# A nanobody interface on a TNase-like domain

The site considered here posed a problem of mixed chemistry. Its largely helical surface set acidic side chains among aromatic and aliphatic ones, so a binder had to cover nonpolar patches without stranding the neighbouring charges away from water. The target was a TNase-like domain-containing protein from Bacillaceae, possibly represented by just one domain, and the binder was a nanobody. All structures and binding effects described here were computed, and none was measured.

Target sequence: MTDSLTAETPPEELSGGDYQKGVVTYVVDGDTFDVKLENGKTERIRPILVNAPEICHKSSPSACEAEPYGDEAADFTKDLLEGETVYLEQDVSERDPYDRLLAYVYLENGQMYQELILSEGLVEVSVYEPDIKYQSHLEKIEQKINKSTTHH

Starting nanobody: QVQLVESGGGLVQAGGSLRLACIASGRKLSKYMIAWFRQAPGKEREFVAAITAVRLITYYGESVKGRFTISRDNAKNTVYLQMNRLKPEDTAVYFCAAGLPNVFGLSLPSGYDFWGQGTQVTVSS

Backbone model:
């Protein structure tokens, strides 16, 4: 057995179980993007356990102040996801109060989006019970990044 | 899809310096973490340095800390490795790699999907 074992994927086949599949059609920011699902419907996705810094929108007042790395998180997410196939895993809650679909988001190679954007230091872990399936895992990633960026 | 080409290798005396470059074609490097690995004869590939795509956070192997500096210029689609105070132990083939590892996998070759052909660095005593 070699390092050629398949990278981490969802426990079942990506096309099976609770995973919805679709193509990312539009990125709003680092924690909000649109996916056209196989049923043809477009859903706005909110990745569970991460929070991106706020950005200024086109219609914002001229005094709008973006938070550090907000535009960078949005650009990274666009670069990473736009036009790509993703798989969506639900936790306990289906939707947030703004009717966005809550999900853990996976690329075709099985990598979790939340892991990738946390590893770039572009978002923070943001915990809202009961949606905590991967909380401990993502917190370890955040802690590693925080140590790497402290007082250089 | 991403093709990586290393350059800047060669023969140098101990104490000298070299600057390696890794130039990408096919796609922009702007979303990828980029790393340098090296492999001496009879040894496994050793992590040298990595740099994140956006915040440009850098990581170094213990044997090169303080001597090597990784940097990137996304406008030129290029990553550099400045190697100072070279030692004979730095003799190896140096590989540029691009991927999307998480922070715990950034020092592992399995974290990277695209690899260059490698460039030989030889440090004479």
């Amino acid at each position: 057995m070699t390092d050629s074992l398949t990278a981490e994927t969802p426990p079942e086949e990506l096309s099976g179980g609770d995973y919805q599949k679709g193509v990312v059609t539009y990125v709003v920011d680092g924690d909000t993007f649109d996916v056209k699902l196989e049923n043809g419907k477009t859903e706005r996705i909110r990745p569970i356990l991460v929070n991106a810094p706020e950005i200024c929108h086109k219609s914002s007042p001229s005094a709008c102040e973006a938070e550090p790395y907000g535009d960078e998180a949005a650009d990274f997410t666009k670069d990473l996801l736009e036009g790509e196939t993703v798989y969506l895993e639900q936790d306990v809650s289906e939707r947030d109060p703004y009717d966005r679909l809550l999900a853990y988001v996976y690329l075709e190679n099985g990598q979790m989006y939340q892991e990738l954007i946390l590893s770039e230091g572009l978002v923070e872990v943001s915990v809202y019970e009961p949606d905590i399936k991967y909380q401990s895992h993502l917190e370890k990633i955040e802690q590693k990044i925080n140590k790497s960026t402290t007082h250089h | 899809q991403v093709q990586l080409v290393e350059s800047g290798g060669g023969l140098v005396q101990a104490g000298g310096s070299l600057r390696l470059a890794c130039i990408a074609s096919g796609r922009k490097l702007s979303k990828y973490m980029i790393a340098w690995f090296r492999q001496a004869p009879g040894k496994e590939r050793e992590f040298v340095a990595a740099i994140t795509a956006v915040r440009l956070i850098t990581y170094y192997g213990e044997s090169v800390k303080g001597r090597f500096t990784i940097s990137r210029d996304n406008a030129k689609n290029t990553v550099y490795l400045q190697m100072n105070r070279l030692k004979p132990e730095d003799t190896a083939v140096y590989f540029c790699a691009a991927g999307l590892p998480n922070v715990f996998g950034l020092s592992l070759p399995s974290g990277y999907d695209f690899w260059g052909q490698g460039t030989q660095v030889t440090v004479s005593s």

Residues are numbered sequentially along each chain, without an antibody numbering scheme. A script chose the changes, all in the nanobody, and each mutant was built from and compared with the best design so far, the incumbent.

## CDR2 and its neighbours around the target's E120

The first mutant, S30A, V54A and N102K, was predicted to boost binding. In CDR1, A30 gave up serine's hydrogen bond to the target's D79. In CDR2, A54 lost the target's E72 and F76 but kept contact with L122 and a backbone hydrogen bond to E120. In CDR3, K102 only grazed the target's S119. The binder's A53, R55 and L100 gained packing against F76, T149 and Q111 respectively, while backbone hydrogen bonds from L100 to Q111 and V103 to S119 disappeared. This exchange did not clearly explain the gain, but all three changes passed into the new incumbent.

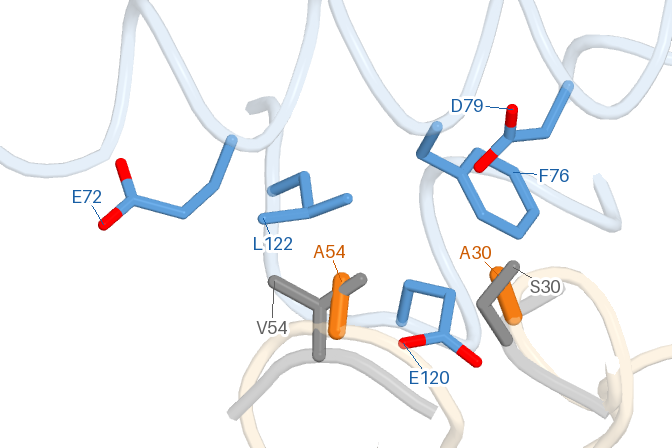
V54A and S30A near E72, F76, D79, E120 and L122, with old side chains gray, new ones orange and target residues blue. In every panel, a dashed line is a polar contact in that particular model; the description keeps to bonds found in a majority of the models.

K31G, A53V and R55Y were together predicted to diminish binding sharply, and the mutant could not be placed reliably on the target. In the incumbent, K31 lay against the target's D79 and L80, and A53 against F76. R55 reached the target's Y69, G121 and T149, hydrogen-bonding to E120 and G121. Removing two positive charges from an acidic site may have contributed.

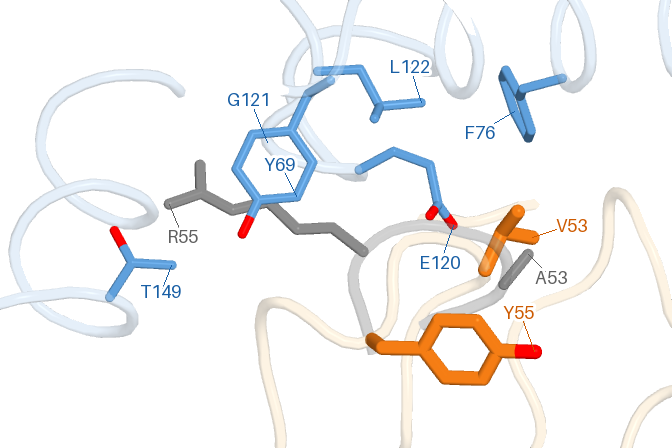
R55Y and A53V overlaid on the incumbent's pose, near the target's Y69, F76, E120 and G121.

A large loss of binding was predicted for A53M, L100F and V103I, which also left the pose uncertain. In CDR3, L100 had rested on the target's Q111 and L116, and V103 among S119, I141, K144 and I145. All three replacements were nonpolar but larger, suggesting too little room at one or more positions.

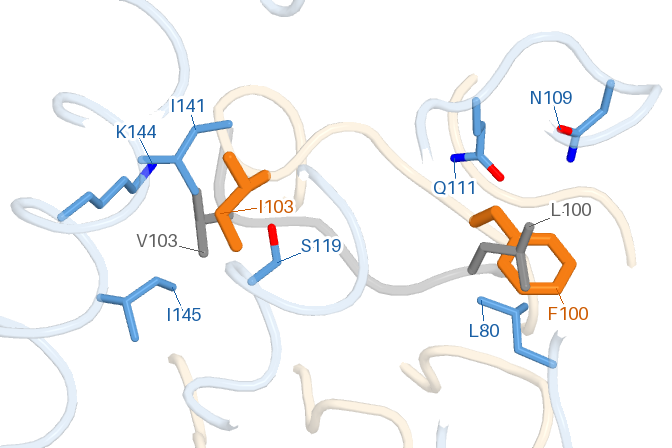
V103I and L100F with the target's L80, Q111, I141 and I145.

Combining K31L, A53R and R55Q was predicted to diminish binding greatly, with no dependable bound structure. The changes removed the lysine beside the target's D79 and the arginine beside G121, and put a long, charged side chain where alanine had met F76. An arginine at 53 apparently could not make up for these losses.

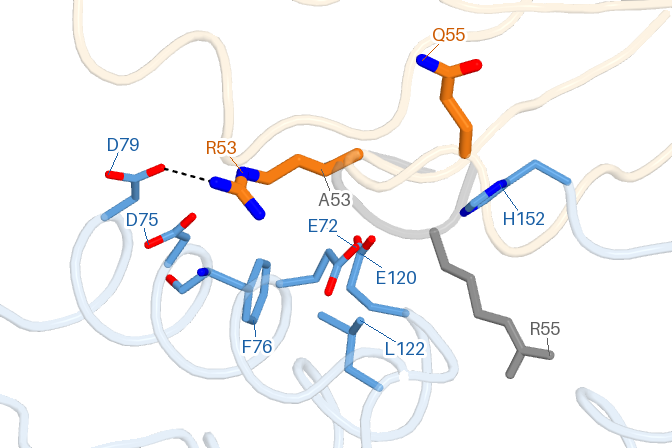
R55Q and A53R with the target's E72, F76, E120 and L122.

## CDR3 and the flanking contacts

The mutant carrying L100F, P101V and F104W was predicted to diminish binding markedly, and its pose shifted. F100 spread over the target's F76, L80 and L116, and W104 added K144 to the existing contacts with K140 and I141. V101, however, lost proline's contacts with F76 and E120, and the binder's A54 lost its backbone hydrogen bond to E120. Broader aromatic contact seemed to come at the expense of the central fit.

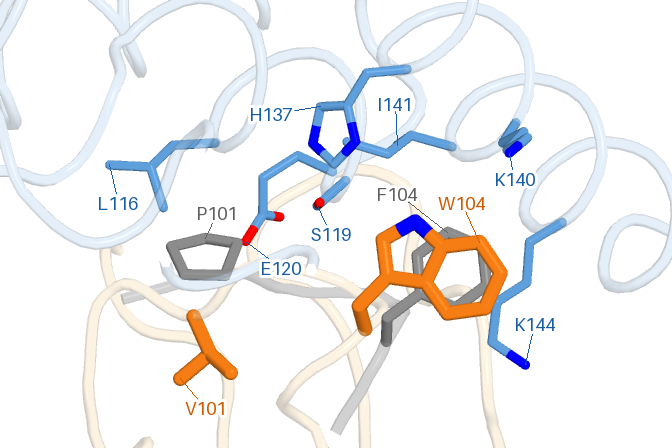
F104W and P101V with the target's L116, E120, K140, I141 and K144.

With A30P, I57P and K102I, predicted binding diminished steeply and no convincing pose emerged. A30 and K102 had made only marginal contact, whereas I57 in CDR2 had covered the target's I145 and T149. Proline restricts the backbone and lacks an amide hydrogen, so either new proline could have distorted its loop.

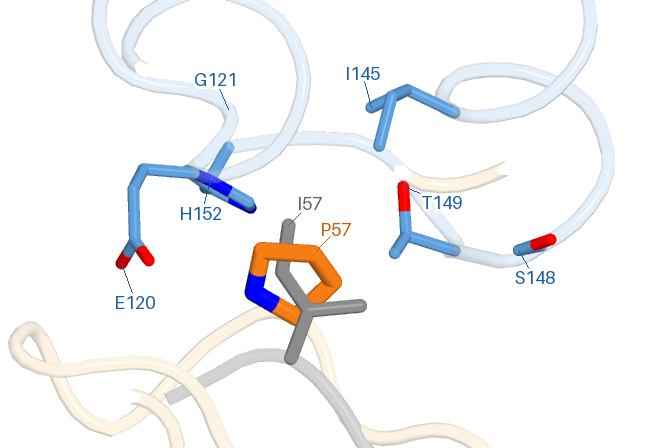
I57P with the target's I145, S148 and T149.

K28R, A54V and K102N, the last two being reversions, were predicted to diminish binding substantially. R28 in CDR1 just reached the target's D79, V54 regained E72, and N102 brushed E115 and S119. The backbone hydrogen bonds to Q111 and S119 returned, while the binder's K31, A53 and L100 lost packing against L80, F76 and Q111 respectively. Restored hydrogen bonds were thus no guarantee of improvement, although the contacts did not account for so large a loss.

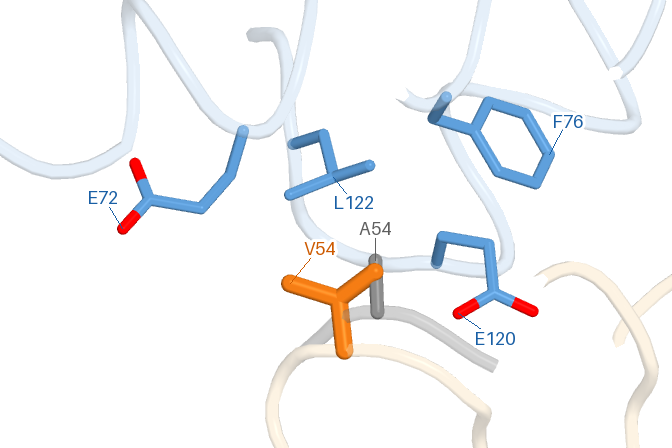
A54V with the target's E72, F76, E120 and L122.

R55M, Y59T and L100F were likewise predicted to diminish binding heavily. M55 kept none of arginine's contacts, and T59 in CDR2 no longer reached the target's S148. F100 added L80 and a backbone hydrogen bond to Q111, but the pose moved and the binder's P101 left F76 and E120. The extra contact in CDR3 apparently could not compensate.

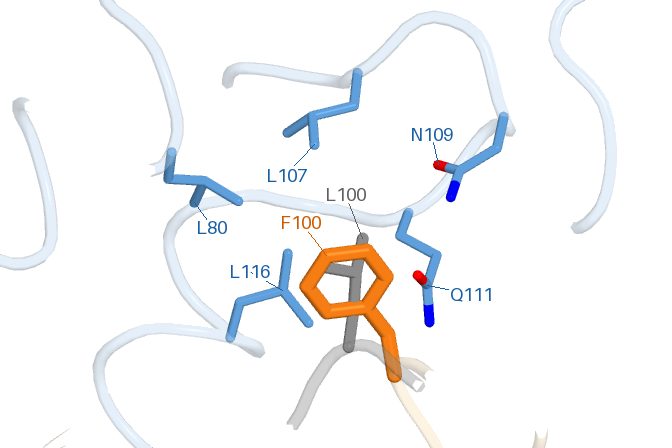
L100F with the target's L80, Q111 and L116.

For K31Y, R55Y and I57R, the prediction was greatly diminished binding and an unresolved pose. Tyrosines replaced the basic residues beside the target's D79 and G121, while arginine replaced the isoleucine against I145 and T149. Moving positive charge onto a mostly nonpolar patch was plausibly a poor exchange.

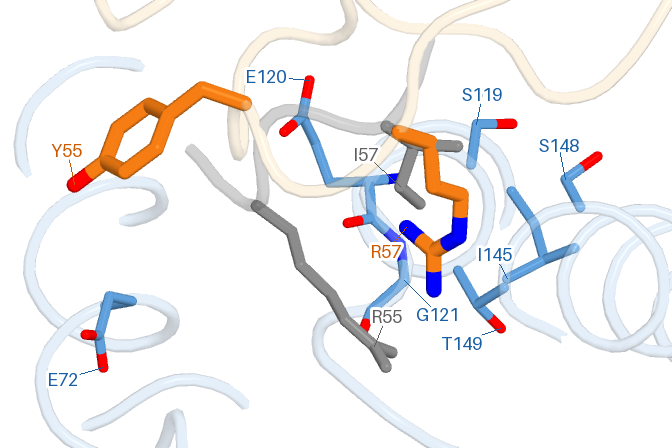
R55Y and I57R overlaid on the incumbent's pose, near the target's E120, G121, I145 and T149.

## The surface around the target's F76 and L116

A30L, A54P and L100T were predicted to diminish binding severely, leaving no trustworthy model of the complex. L30 added bulk near the target's F76 and D79, and T100 offered L116 a shorter, more polar partner. A54 had hydrogen-bonded to E120 through its backbone, an interaction that proline could well disrupt.

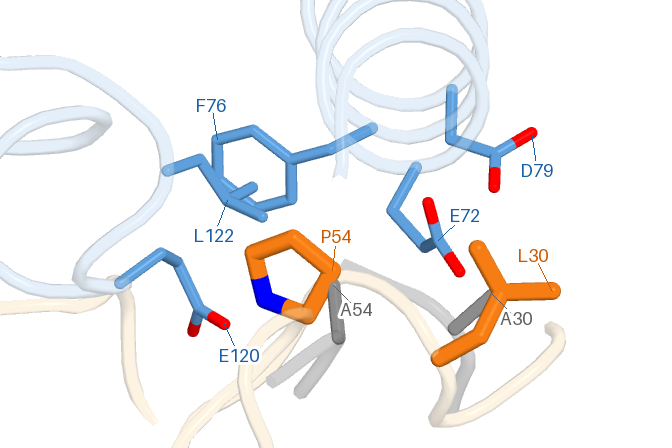
A54P and A30L overlaid on the incumbent's pose, near the target's F76, D79, E120 and L122.

The changes K31T, L100S and V103R were predicted to diminish binding by a wide margin, again without a settled pose. Threonine and serine shortened the side chains that had met the target's L80 and L116. Arginine put a charge where valine had lain against I141 and I145, close to the like charge of K144, probably an unfavorable setting.

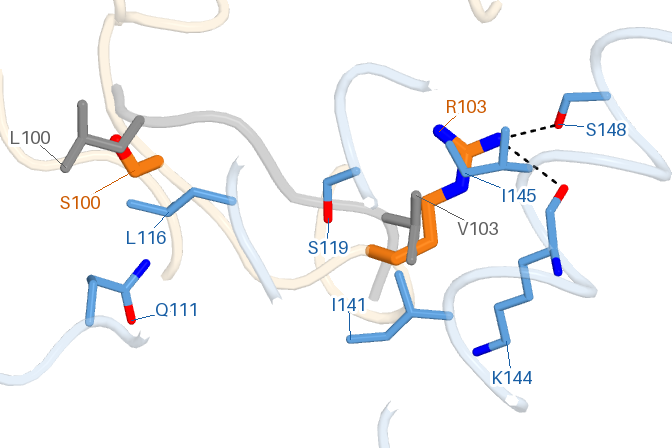
V103R and L100S with the target's L116, I141, K144 and I145.

Predicted binding was also strongly diminished by A53H, L100W and F104I, and the binder's placement was unclear. Rings replaced the alanine against the target's F76 and the leucine against L116, while isoleucine replaced the ring against K140 and I141. Crowding at 53 or 100 was a possible cause, but the changes could not be separated.

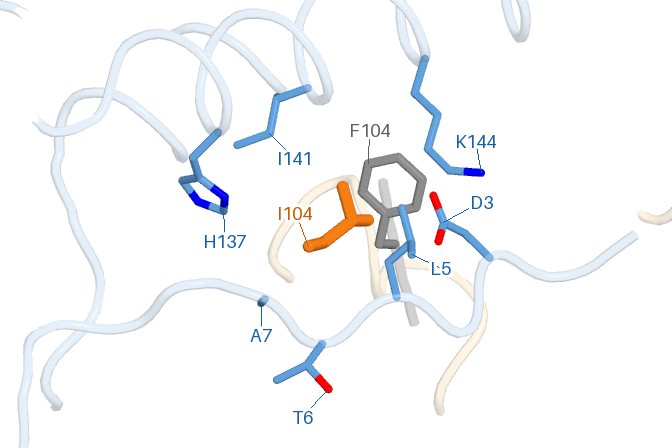
F104I with the target's L5, H137, I141 and K144.

T52Y, P101F and K102Y brought a large drop in predicted binding and yielded no credible pose. T52 in CDR2 and K102 had both skimmed the target's S119, and P101 had fitted against F76 and E120. Three aromatic rings may have overfilled this region, and losing proline may have loosened CDR3.

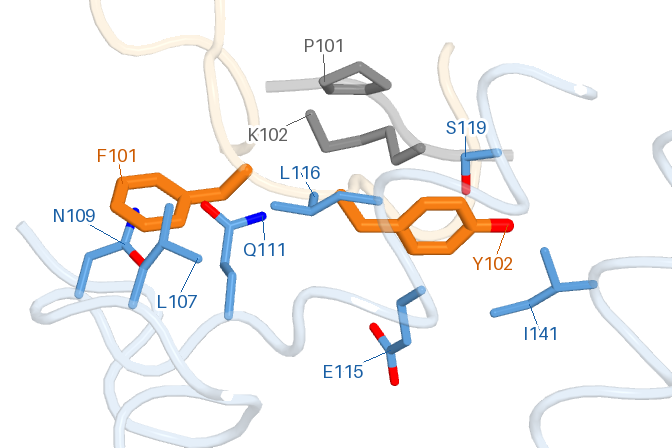
P101F and K102Y overlaid on the incumbent's pose, near the target's Q111, E115, L116 and S119.

A53P, R55N and Y59F were predicted to diminish binding considerably. P53 touched the target's E120 but lost the backbone hydrogen bond to it, along with the F76 contact. N55 met Y69 and L122 and hydrogen-bonded to E120, yet no longer reached G121 or T149, while F59 still lay against S148. A new salt bridge from the binder's K28 to the target's E84 apparently did not offset the losses in CDR2.

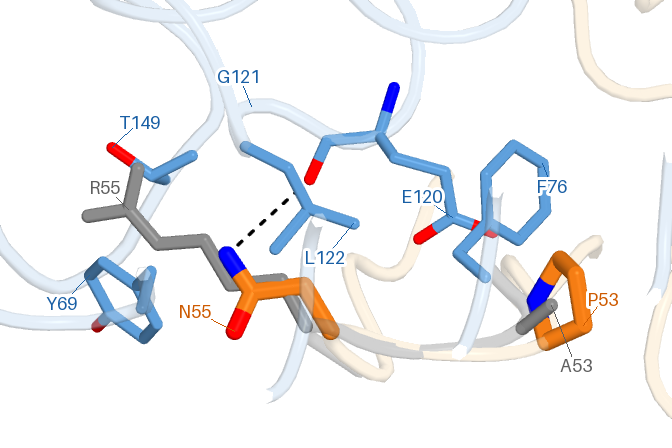
R55N and A53P with the target's Y69, F76, E120, G121 and T149.

## The CDR3 tip and the CDR2 turn

A54V, F104L and G105L were predicted to boost binding. V54 recovered the target's E72, L104 preserved the contacts with K140 and I141, and L105 reached the target's L5, where glycine had made no lasting contact. The binder's Y59 gained a hydrogen bond to S148, P101 met L116 and K102 met Q111, although K31 left D79 and A53 left F76. The new leucine pairing was a plausible contributor, but it was not tested alone, and A54V had also appeared in a much poorer mutant. All three changes were carried into the new incumbent.

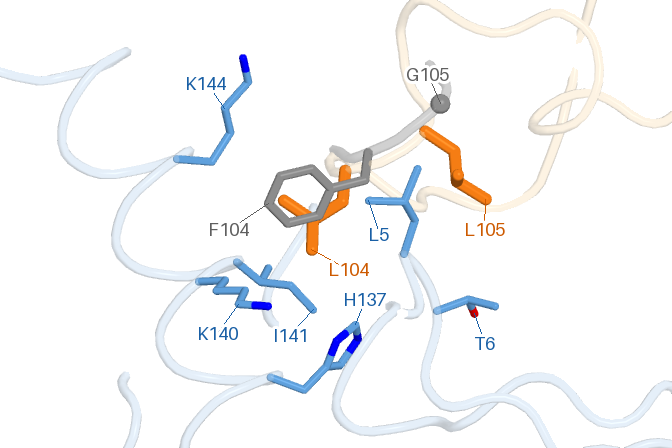
F104L and G105L with the target's L5, K140 and I141.

V54D, P101M and L104R were predicted to diminish binding drastically, and no reliable pose was found. Aspartate brought negative charge toward the target's E72 and E120, and arginine brought positive charge toward K140, so both risked repulsion. Methionine replaced the rigid proline that had fitted against F76, L116 and E120.

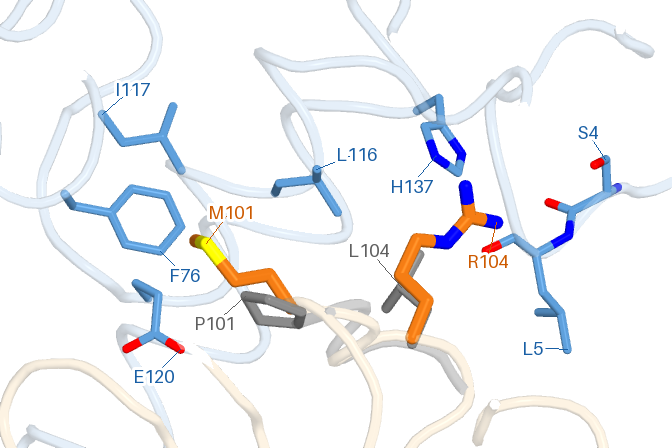
L104R and P101M overlaid on the incumbent's pose, near the target's L5, F76, L116 and H137.

The mutant with T52R, V54N and R55W was predicted to diminish binding profoundly, and its position on the target remained doubtful. R52 added length near the target's S119 and E120, and N54 put a polar amide where valine had met L122. Tryptophan was perhaps unable to reproduce arginine's reach across Y69, L122 and T149 together with its hydrogen bond to the G121 backbone.

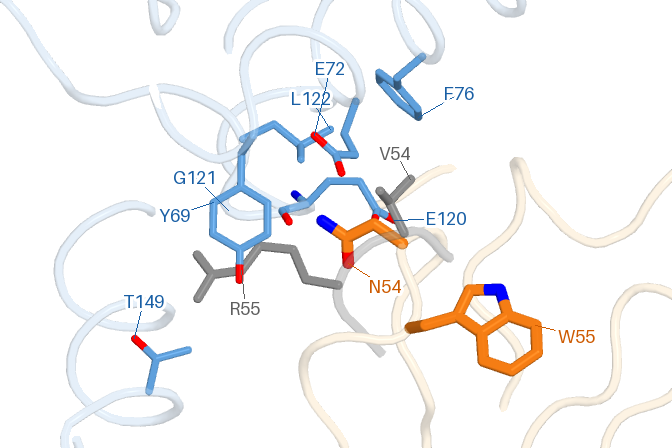
R55W and V54N overlaid on the incumbent's pose, near the target's Y69, E120, G121 and L122.

## What the site asked of a binder

The best design overall was the incumbent formed by A54V, F104L and G105L. It differed from the start by S30A, N102K, F104L and G105L, with valine restored at 54. It was predicted to bind far better than the starting nanobody, and its interface was modelled with confidence.

Final nanobody: QVQLVESGGGLVQAGGSLRLACIASGRKLAKYMIAWFRQAPGKEREFVAAITAVRLITYYGESVKGRFTISRDNAKNTVYLQMNRLKPEDTAVYFCAAGLPKVLLLSLPSGYDFWGQGTQVTVSS

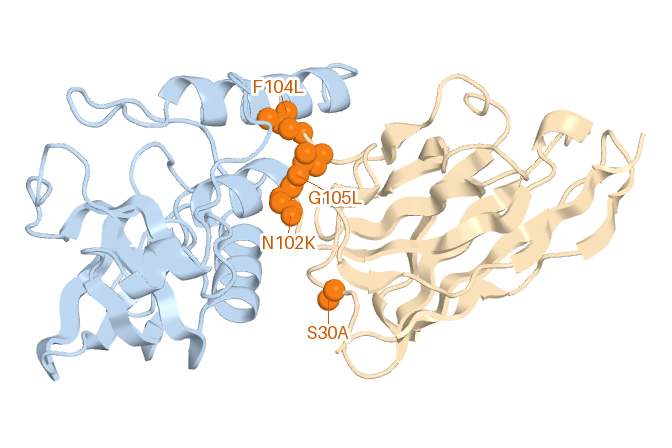
The final complex, with the target pale blue, the binder pale orange and side chains that differ from the start as orange spheres.

Because changes always came in threes, the preferences at individual positions remained inferences. In CDR2, the predictions favored alanine at 53 and alanine or valine at 54, with backbones able to hydrogen-bond to the target's E120. They favored arginine at 55 for its hydrogen bond to the G121 backbone and its reach to Y69, L122 and T149. Isoleucine at 57 and tyrosine at 59 covered the target's helix from K144 to T149.

In CDR3, the predictions favored nonpolar side chains of moderate size: L100 against the target's L80 and L116, P101 against F76 and L116, V103 against I141 and I145, L104 against K140 and I141, and L105 against L5. Lysine at 102 suited the polar edge formed by the target's Q111 and E115.

The predictions argued against extra bulk at 52, 53, 100 and 101, small polar residues at 100, prolines in CDR2, and charges at 54, 57, 103 or 104. Every mutant that replaced K31 or R55 also fared much worse. Overall, they favored a binder that kept a compact fit around the target's E120 and extended nonpolar contact at the rim.